The target is a putative integron gene cassette protein from bacteria: MPKIVVTPVFPILESVISRFYGQGALSPTRKHDDIWLEIEQSYELPDLRKILLELQALQSLDDNDLLNLWSKNSAYDFQAPIDARNFFKFFTRWIHSAVHVA

The starting design is a minibinder of 94 residues: DDEFWDEFEEDIFNGNFSDEEYRFLARIMIRYAERLLSQADQLGMTPEERELFRSMRDELSNATTEESRRALLRSERFREFLRLLREYLRRLRQ

The predicted pose of the binder on its target:
């Protein structure tokens, strides 16, 4: 049987990262949880559900793929893979709180 | 889901998060508490359960130092809160 390789894609999440963490979107005084509130306020519930599904699928990426996903879409760099991993854990919980109890 | 929460809880109670990350956690837990309390009648929350959610929301909202916030989030009361939160979130999902 031929081996089928499925490359995971995160089109909605990459768009969100580019929009809110890309060039020109950041300032030194903006805190992540204030940005997450802005993200929540910028999307309707069906789109927030799609973001949440991609955030949940993201958890299966290894550290290099996670950092690459972030680096190619944002002007912000994490110092270590654990920092990126923790960022996405909390971002996922924020979006989950917006979706499942709204 | 349960796997995600189990890993997350392990990090919370082992002290594996920064002060900023505990601040994120506090804000997230306040949001969950407020939203579940708004549905308390529909969920059938007992008076004791409502008081736990209400008191945790208020204590986290009033925590003025990183140390007090961290202490609250690593406390036995917060463990009970989080266990109950997970149960109600599971019911809403199912």
């Amino acid at each position: 049987m031929p081996k089928i390789v499925v490359t995971p894609v995160f089109p909605i999440l990459e768009s969100v990262i580019s929009r809110f963490y890309g060039q020109g979107a950041l300032s030194p005084t903006r805190k992540h949880d204030d940005i997450w509130l802005e993200i929540e306020q910028s999307y309707e519930l069906p789109d927030l559900r799609k973001i949440l599904l991609e955030l949940q699928a993201l958890q299966s990426l290894d550290d290099n793929d996670l950092l690459n996903l972030w680096s190619k879409n944002s002007a912000y760099d994490f110092q270590a893979p654990i920092d990126a991993r923790n960022f996405f854990k909390f971002f996922t919980r924020w979006i989950h709180s917006a979706v499942h109890v709204a | 889901d349960d796997e995600f929460w189990d890993e997350f809880e392990e990090d919370i109670f082992n002290g594996n998060f920064s002060d900023e990350e505990y601040r994120f956690l506090a804000r997230i837990m306040i949001r969950y508490a407020e939203r579940l309390l708004s549905q308390a009648d529909q969920l059938g929350m007992t008076p004791e359960e409502r008081e736990l959610f209400r008191s945790m929301r208020d204590e986290l909202s009033n925590a003025t130092t990183e140390e007090s916030r961290r202490a609250l989030l690593r406390s036995e009361r917060f463990r009970e809160f989080l266990r109950l939160l997970r149960e109600y979130l599971r019911r809403l999902r199912q």

The site is mostly helical. The target's Trp36, Phe90 and Trp94 offer an aromatic surface, accompanied by acidic Asp33, Asp34 and Glu40, basic Lys89 and Arg93, and a stretch running from His96 to the end of the chain. The binder's first helix lies against the basic pair, while its second covers the aromatic and acidic residues.

Every structure and outcome here comes from computation, not from measurement. Each variant is built on and compared with the parent, the best design so far, and its edits carry forward only if it improves on that parent.

The first variant has leucine in place of Glu21 and phenylalanine in place of Leu89, which is predicted to be very harmful to binding. In the second helix, position 21 still touches target Asn86 and Phe90 but loses its hydrogen bond to Asn86. In the fifth, position 89 shifts from target His96 to His100 and Val101. First-helix contacts also rearrange, so the cost cannot be assigned to either edit.

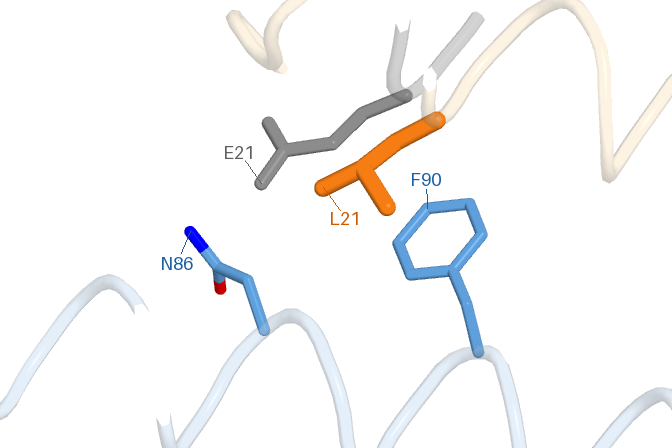
Leucine (orange) in place of Glu21 (gray), with target Asn86 and Phe90 (blue). These views use one predicted model apiece and draw its polar contacts as dashes; only those that persist from model to model count as bonds in the text.

Modelling suggests that isoleucine in place of Glu21, tyrosine in place of Arg31 and isoleucine in place of Tyr32 greatly hinder recognition of the target. In the parent, Arg31 forms a salt bridge with target Glu40, and Tyr32 hydrogen-bonds to target His96 and the Arg93 backbone. The variant cannot be placed reliably, but its new side chains lack the chemistry for those bonds.

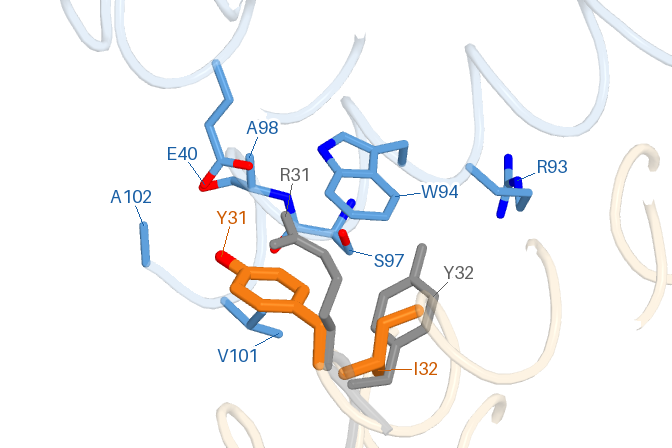
Tyrosine in place of Arg31 and isoleucine in place of Tyr32, laid onto the parent's pose near target Glu40, Arg93 and Trp94.

With isoleucine in place of Glu21, methionine in place of Arg27 and valine in place of Arg31, predicted binding is sharply reduced. The two arginines pair with target Asp33, Asp34 and Glu40 in the parent, and both rest against target Trp94. No dependable arrangement emerges for the variant, plausibly because nonpolar replacements leave those acids short of partners.

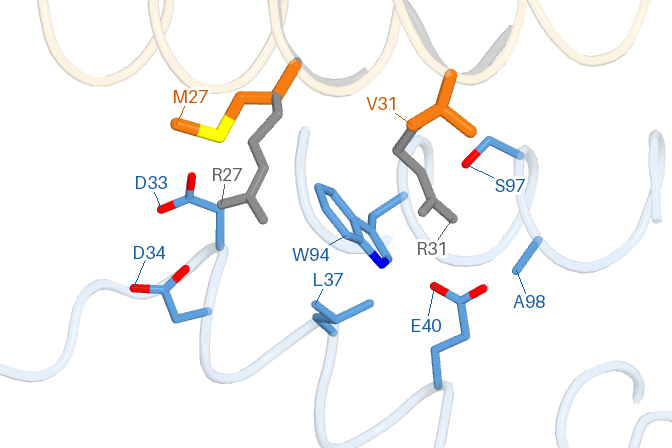
Methionine in place of Arg27 and valine in place of Arg31, laid onto the parent's pose near target Asp33, Asp34, Glu40 and Trp94.

The variant with serine in place of Phe24 and glutamine in place of Tyr32 shows a large loss in computed affinity. The parent's Phe24 lies against target His32, Asp33, Trp36 and Phe90, a surface that a small polar serine is unlikely to cover. Losing both rings probably strips packing from the second helix, though the variant's position is too uncertain to tell.

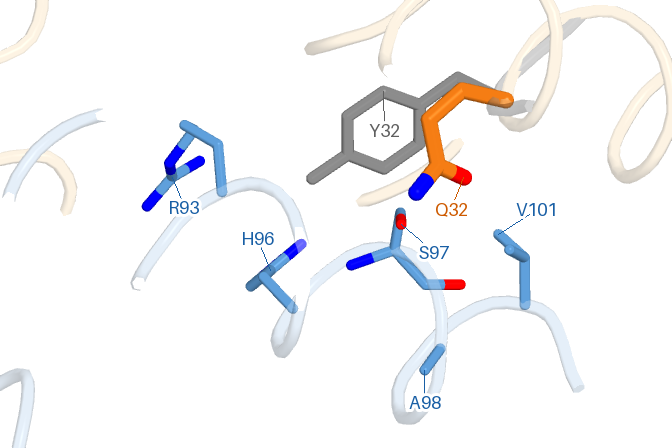
Glutamine in place of Tyr32, laid onto the parent's pose near target Arg93, His96 and Ser97.

For predicted binding, glutamine in place of Glu21 together with isoleucine in place of Phe24 is beneficial. Ile24 keeps contact with target Asp33, Trp36 and Phe90, suggesting that a branched hydrophobic side chain can serve without a ring. Gln21 stays on target Phe90 but gives up the hydrogen bond to Asn86, which therefore seems dispensable. The contacts offer no clear reason for the gain. This variant becomes the parent.

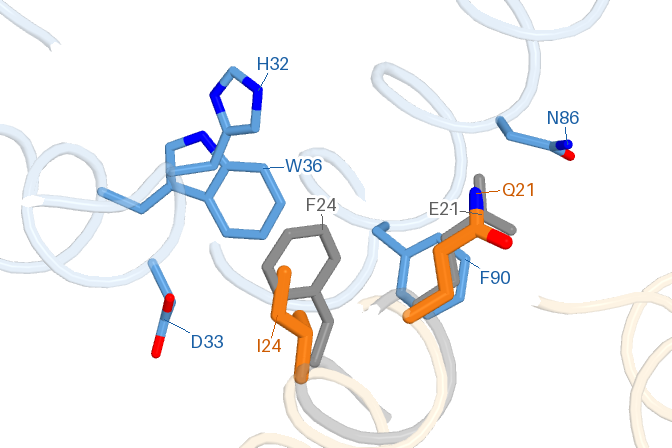
Isoleucine in place of Phe24 and glutamine in place of Glu21, with target Asp33, Trp36, Asn86 and Phe90.

Aspartate in place of Phe4, tyrosine in place of Leu25 and asparagine in place of Leu89 are predicted to hinder recognition severely. Phe4 lies against target Lys89 and Arg93, whereas Asp4 makes only a backbone hydrogen bond to that arginine. Tyr25 still meets target Phe90, and Asn89 leaves target His96 and just grazes His100. Lost nonpolar contact is a likely cost.

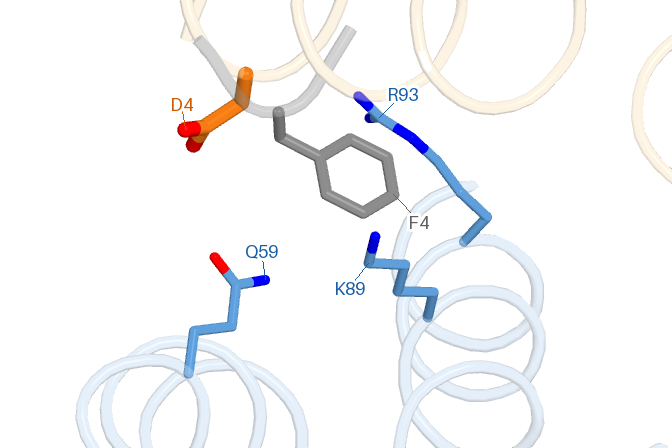
Aspartate in place of Phe4, with target Gln59, Lys89 and Arg93.

With aspartate in place of Glu7, isoleucine in place of Gly15 and alanine in place of Glu66, modelled binding is enhanced. In the first helix, Glu7 pairs only with target Lys89, while the shorter Asp7 bridges both Lys89 and Arg93. The binder's Asp1, Phe4 and Trp5 also gain contact with target His96, although some earlier packing is lost. Positions 15 and 66 make no lasting target contact before or after, so Asp7 is the most visible explanation, but indirect effects remain possible. All three edits pass into the new parent.

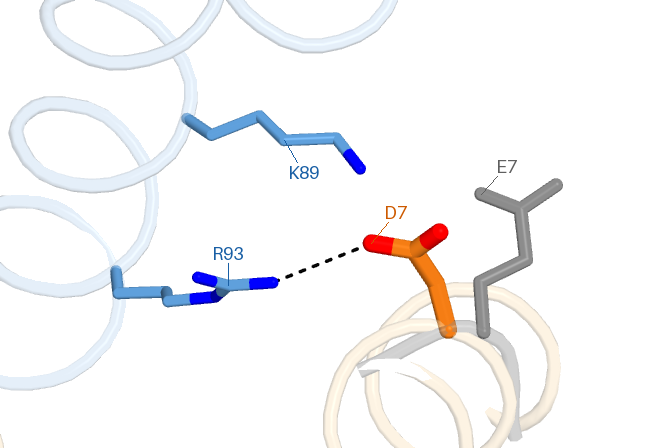
Aspartate in place of Glu7, with the old binder laid onto the new pose beside target Lys89 and Arg93.

The variant with lysine in place of Arg23 and leucine in place of Arg31 shows a loss in predicted affinity. Lys23 does not keep the salt bridge to target Asp33. Leu31 gives up target Glu40, Trp94 and Ser97 and only brushes Val101. The unedited Arg27 loses its salt bridges too, suggesting a general loosening along the target's acidic patch.

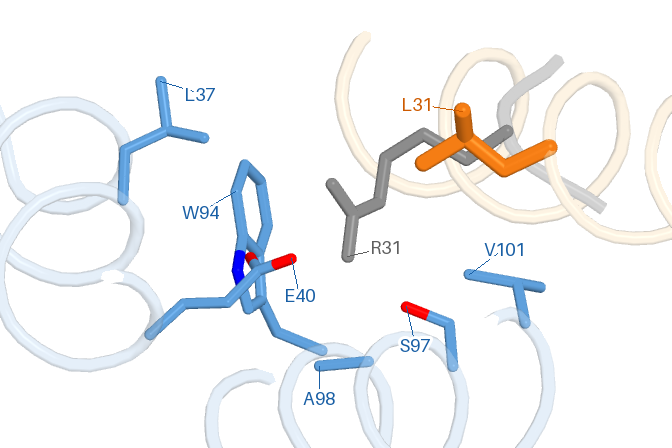
Leucine in place of Arg31, with target Glu40, Trp94, Ser97 and Val101.

For modelled binding, histidine in place of Asp1 with methionine in place of Arg31 is harmful. His1 drops the hydrogen bond to target His96. Met31 preserves packing against target Trp94, as the hydrocarbon stem of arginine might, but loses the polar bonds to Glu40 and Ser97. The binder's Arg35 picks up both partners, apparently without making up the difference.

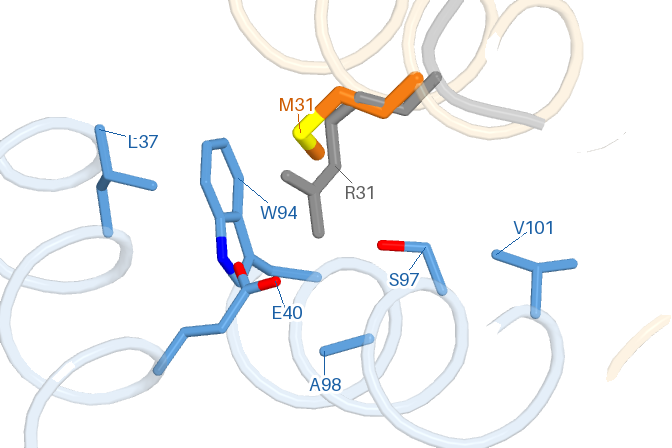
Methionine in place of Arg31, with target Glu40, Trp94 and Ser97.

Modelling suggests that valine in place of Phe4 and tyrosine in place of Phe8 strongly hinder recognition. Both positions keep their target partners, Arg93 and His96 for the first and Arg93 for the second. Nearby, however, the binder's Asp1 loses its hydrogen bond and Asp7 its salt bridges. The original rings may help seat the first helix so that its polar groups can reach.

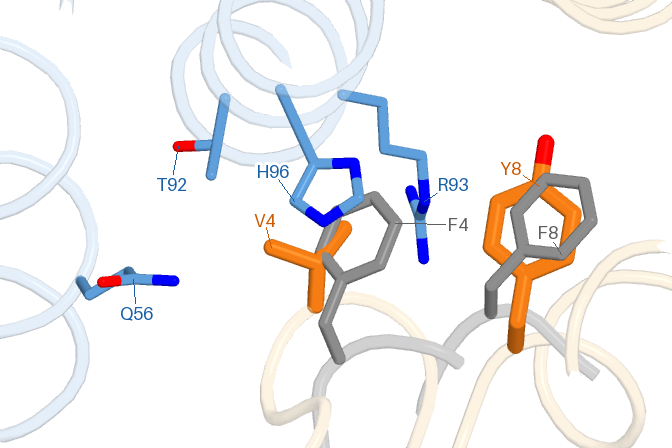
Valine in place of Phe4 and tyrosine in place of Phe8, with target Thr92, Arg93 and His96.

With histidine in place of Arg31 and threonine in place of the binder's own Arg93, predicted binding falls steeply. His31 stays against target Trp94 but, being shorter and mostly uncharged, seems unable to hold Glu40 and Ser97. In the fifth helix, Thr93 retains only a trace of the arginine's contact with target His100. Either loss could contribute.

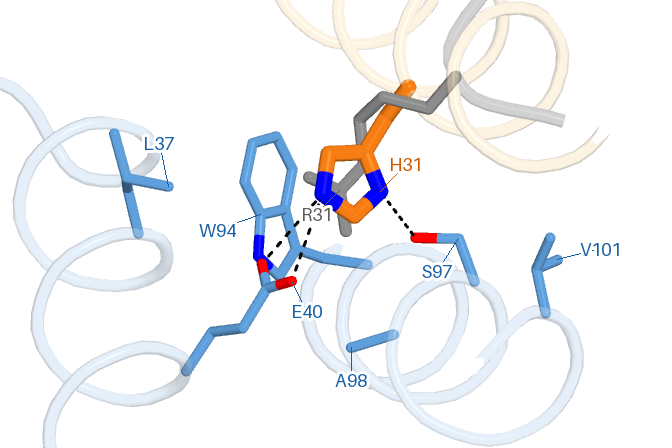
Histidine in place of Arg31, with target Glu40, Trp94 and Ser97.

The variant with histidine in place of Asp1, isoleucine in place of Gln21 and phenylalanine in place of Ile28 shows a large loss in modelled affinity. Ile21 adds contact with target Asn86, and Phe28 adds target Ser97 to Arg93 and Trp94. Meanwhile, binder positions 1 and 5 let go of target His96, and Asp7 parts from target Lys89. The larger ring may displace the first helix, but no edit is tested alone.

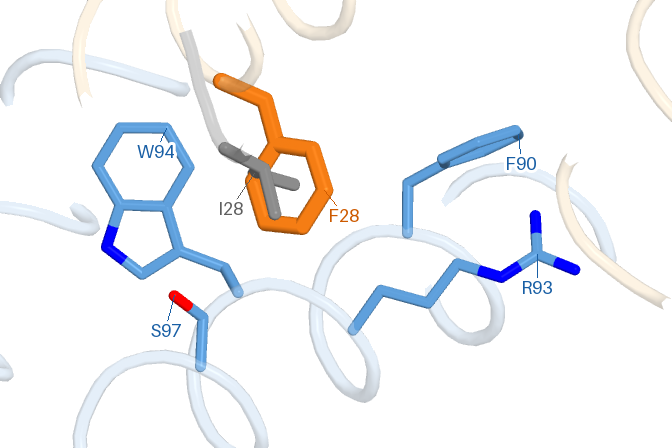
Phenylalanine in place of Ile28, with target Phe90, Arg93, Trp94 and Ser97.

Tryptophan in place of Glu20, arginine in place of Ile24 and histidine in place of Arg31 are very harmful to computed binding. The edits remove a like charge near target Asp33, but they also put a charge where Ile24 meets target Trp36 and Phe90, and take away the arginine paired with target Glu40. These last two changes are plausible costs, though there is no trustworthy complex in which to check them.

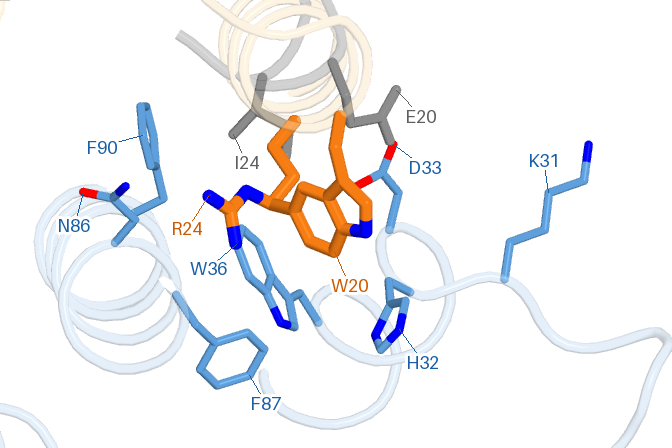
Arginine in place of Ile24 and tryptophan in place of Glu20, laid onto the parent's pose near target His32, Asp33, Trp36 and Phe90.

Phenylalanine in place of Asp7 and lysine in place of Leu89 are expected to hinder recognition greatly. Phe7 cannot form the salt bridges to target Lys89 and Arg93, and it hardly reaches the latter. The binder's Asp11 loses that arginine as well. Position 89 makes only glancing contact before and after, so the lost charge pairing is the likelier cause.

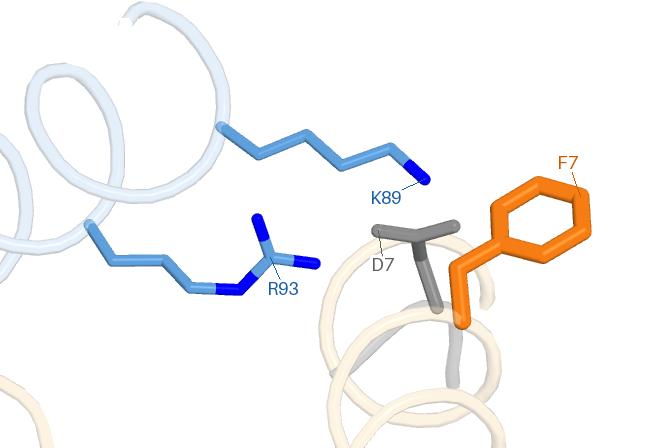
Phenylalanine in place of Asp7, with target Lys89 and Arg93.

With glutamate in place of Asp1, alanine in place of Phe4 and arginine in place of Tyr32, predicted binding is much reduced. All three positions lose contact with target His96. Ala4 makes just a backbone hydrogen bond to target Arg93, and Arg32 touches target Ser97 without bonding to its backbone. The binder's Asp7 and Asp11 also lose salt bridges, again suggesting an unseated first helix.

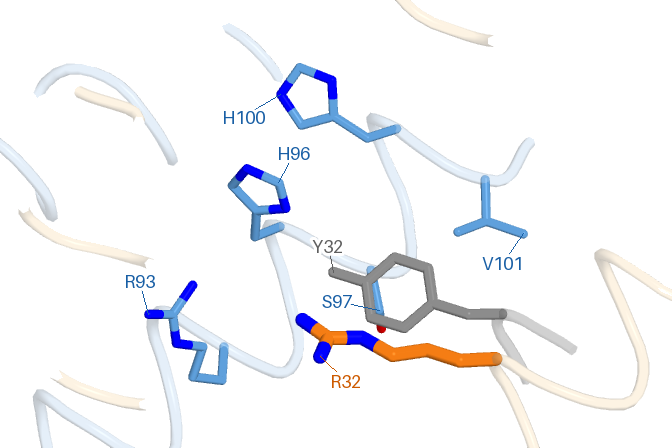
Arginine in place of Tyr32, with target Arg93, His96 and Ser97.

The variant with aspartate in place of Glu20, lysine in place of Arg35 and phenylalanine in place of Leu89 shows essentially no change in computed affinity. Asp20 trades proximity to target Asp33 for a salt bridge with target Lys31. Lys35 reproduces the arginine's contacts with target Val101 and Ala102, and Phe89 settles against target His100. These attractive-looking contacts bring no net gain, and the parent stays.

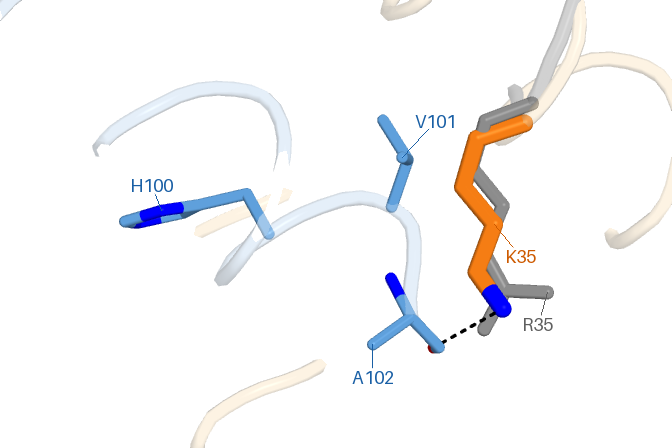
Lysine in place of Arg35, with target His100, Val101 and Ala102.

The best design overall has aspartate in place of Glu7, isoleucine in place of Gly15, glutamine in place of Glu21, isoleucine in place of Phe24 and alanine in place of Glu66. Its interface is modelled with confidence, and it is predicted to bind better than the starting design.

Its sequence is: DDEFWDDFEEDIFNINFSDEQYRILARIMIRYAERLLSQADQLGMTPEERELFRSMRDELSNATTAESRRALLRSERFREFLRLLREYLRRLRQ

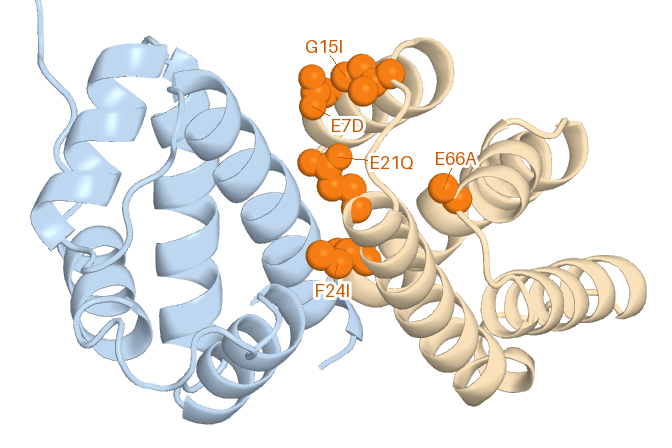
The whole final complex, with the target in pale blue, the binder in pale orange and the side chains that differ from the start as orange spheres.

Because every variant combines edits, the preferences at single positions are inferences. On the binder's first helix, the predictions favor acidic Asp7 and Asp11 facing target Lys89 and Arg93, with aromatic Phe4, Trp5 and Phe8 covering target Arg93 and His96. On the second helix, they favor arginines at 27 and 31, long enough to lie on target Trp94 while pairing with its acidic neighbors. They also favor moderately sized hydrophobic side chains at 24, 25 and 28, glutamine at 21, and a tyrosine at 32 that hydrogen-bonds to target His96 and the Ser97 backbone. Binder positions 20 and 35 appear to tolerate conservative edits.

The predictions disfavor variants that replace the binder's Arg31 or Tyr32, shrink Phe4, remove the acid at 7, make 21 aliphatic, enlarge 28, or put a polar or charged side chain at 24. Several unfavorable variants keep or add contacts at an edited position while losing salt bridges elsewhere, so an edit is best judged across the whole modelled interface.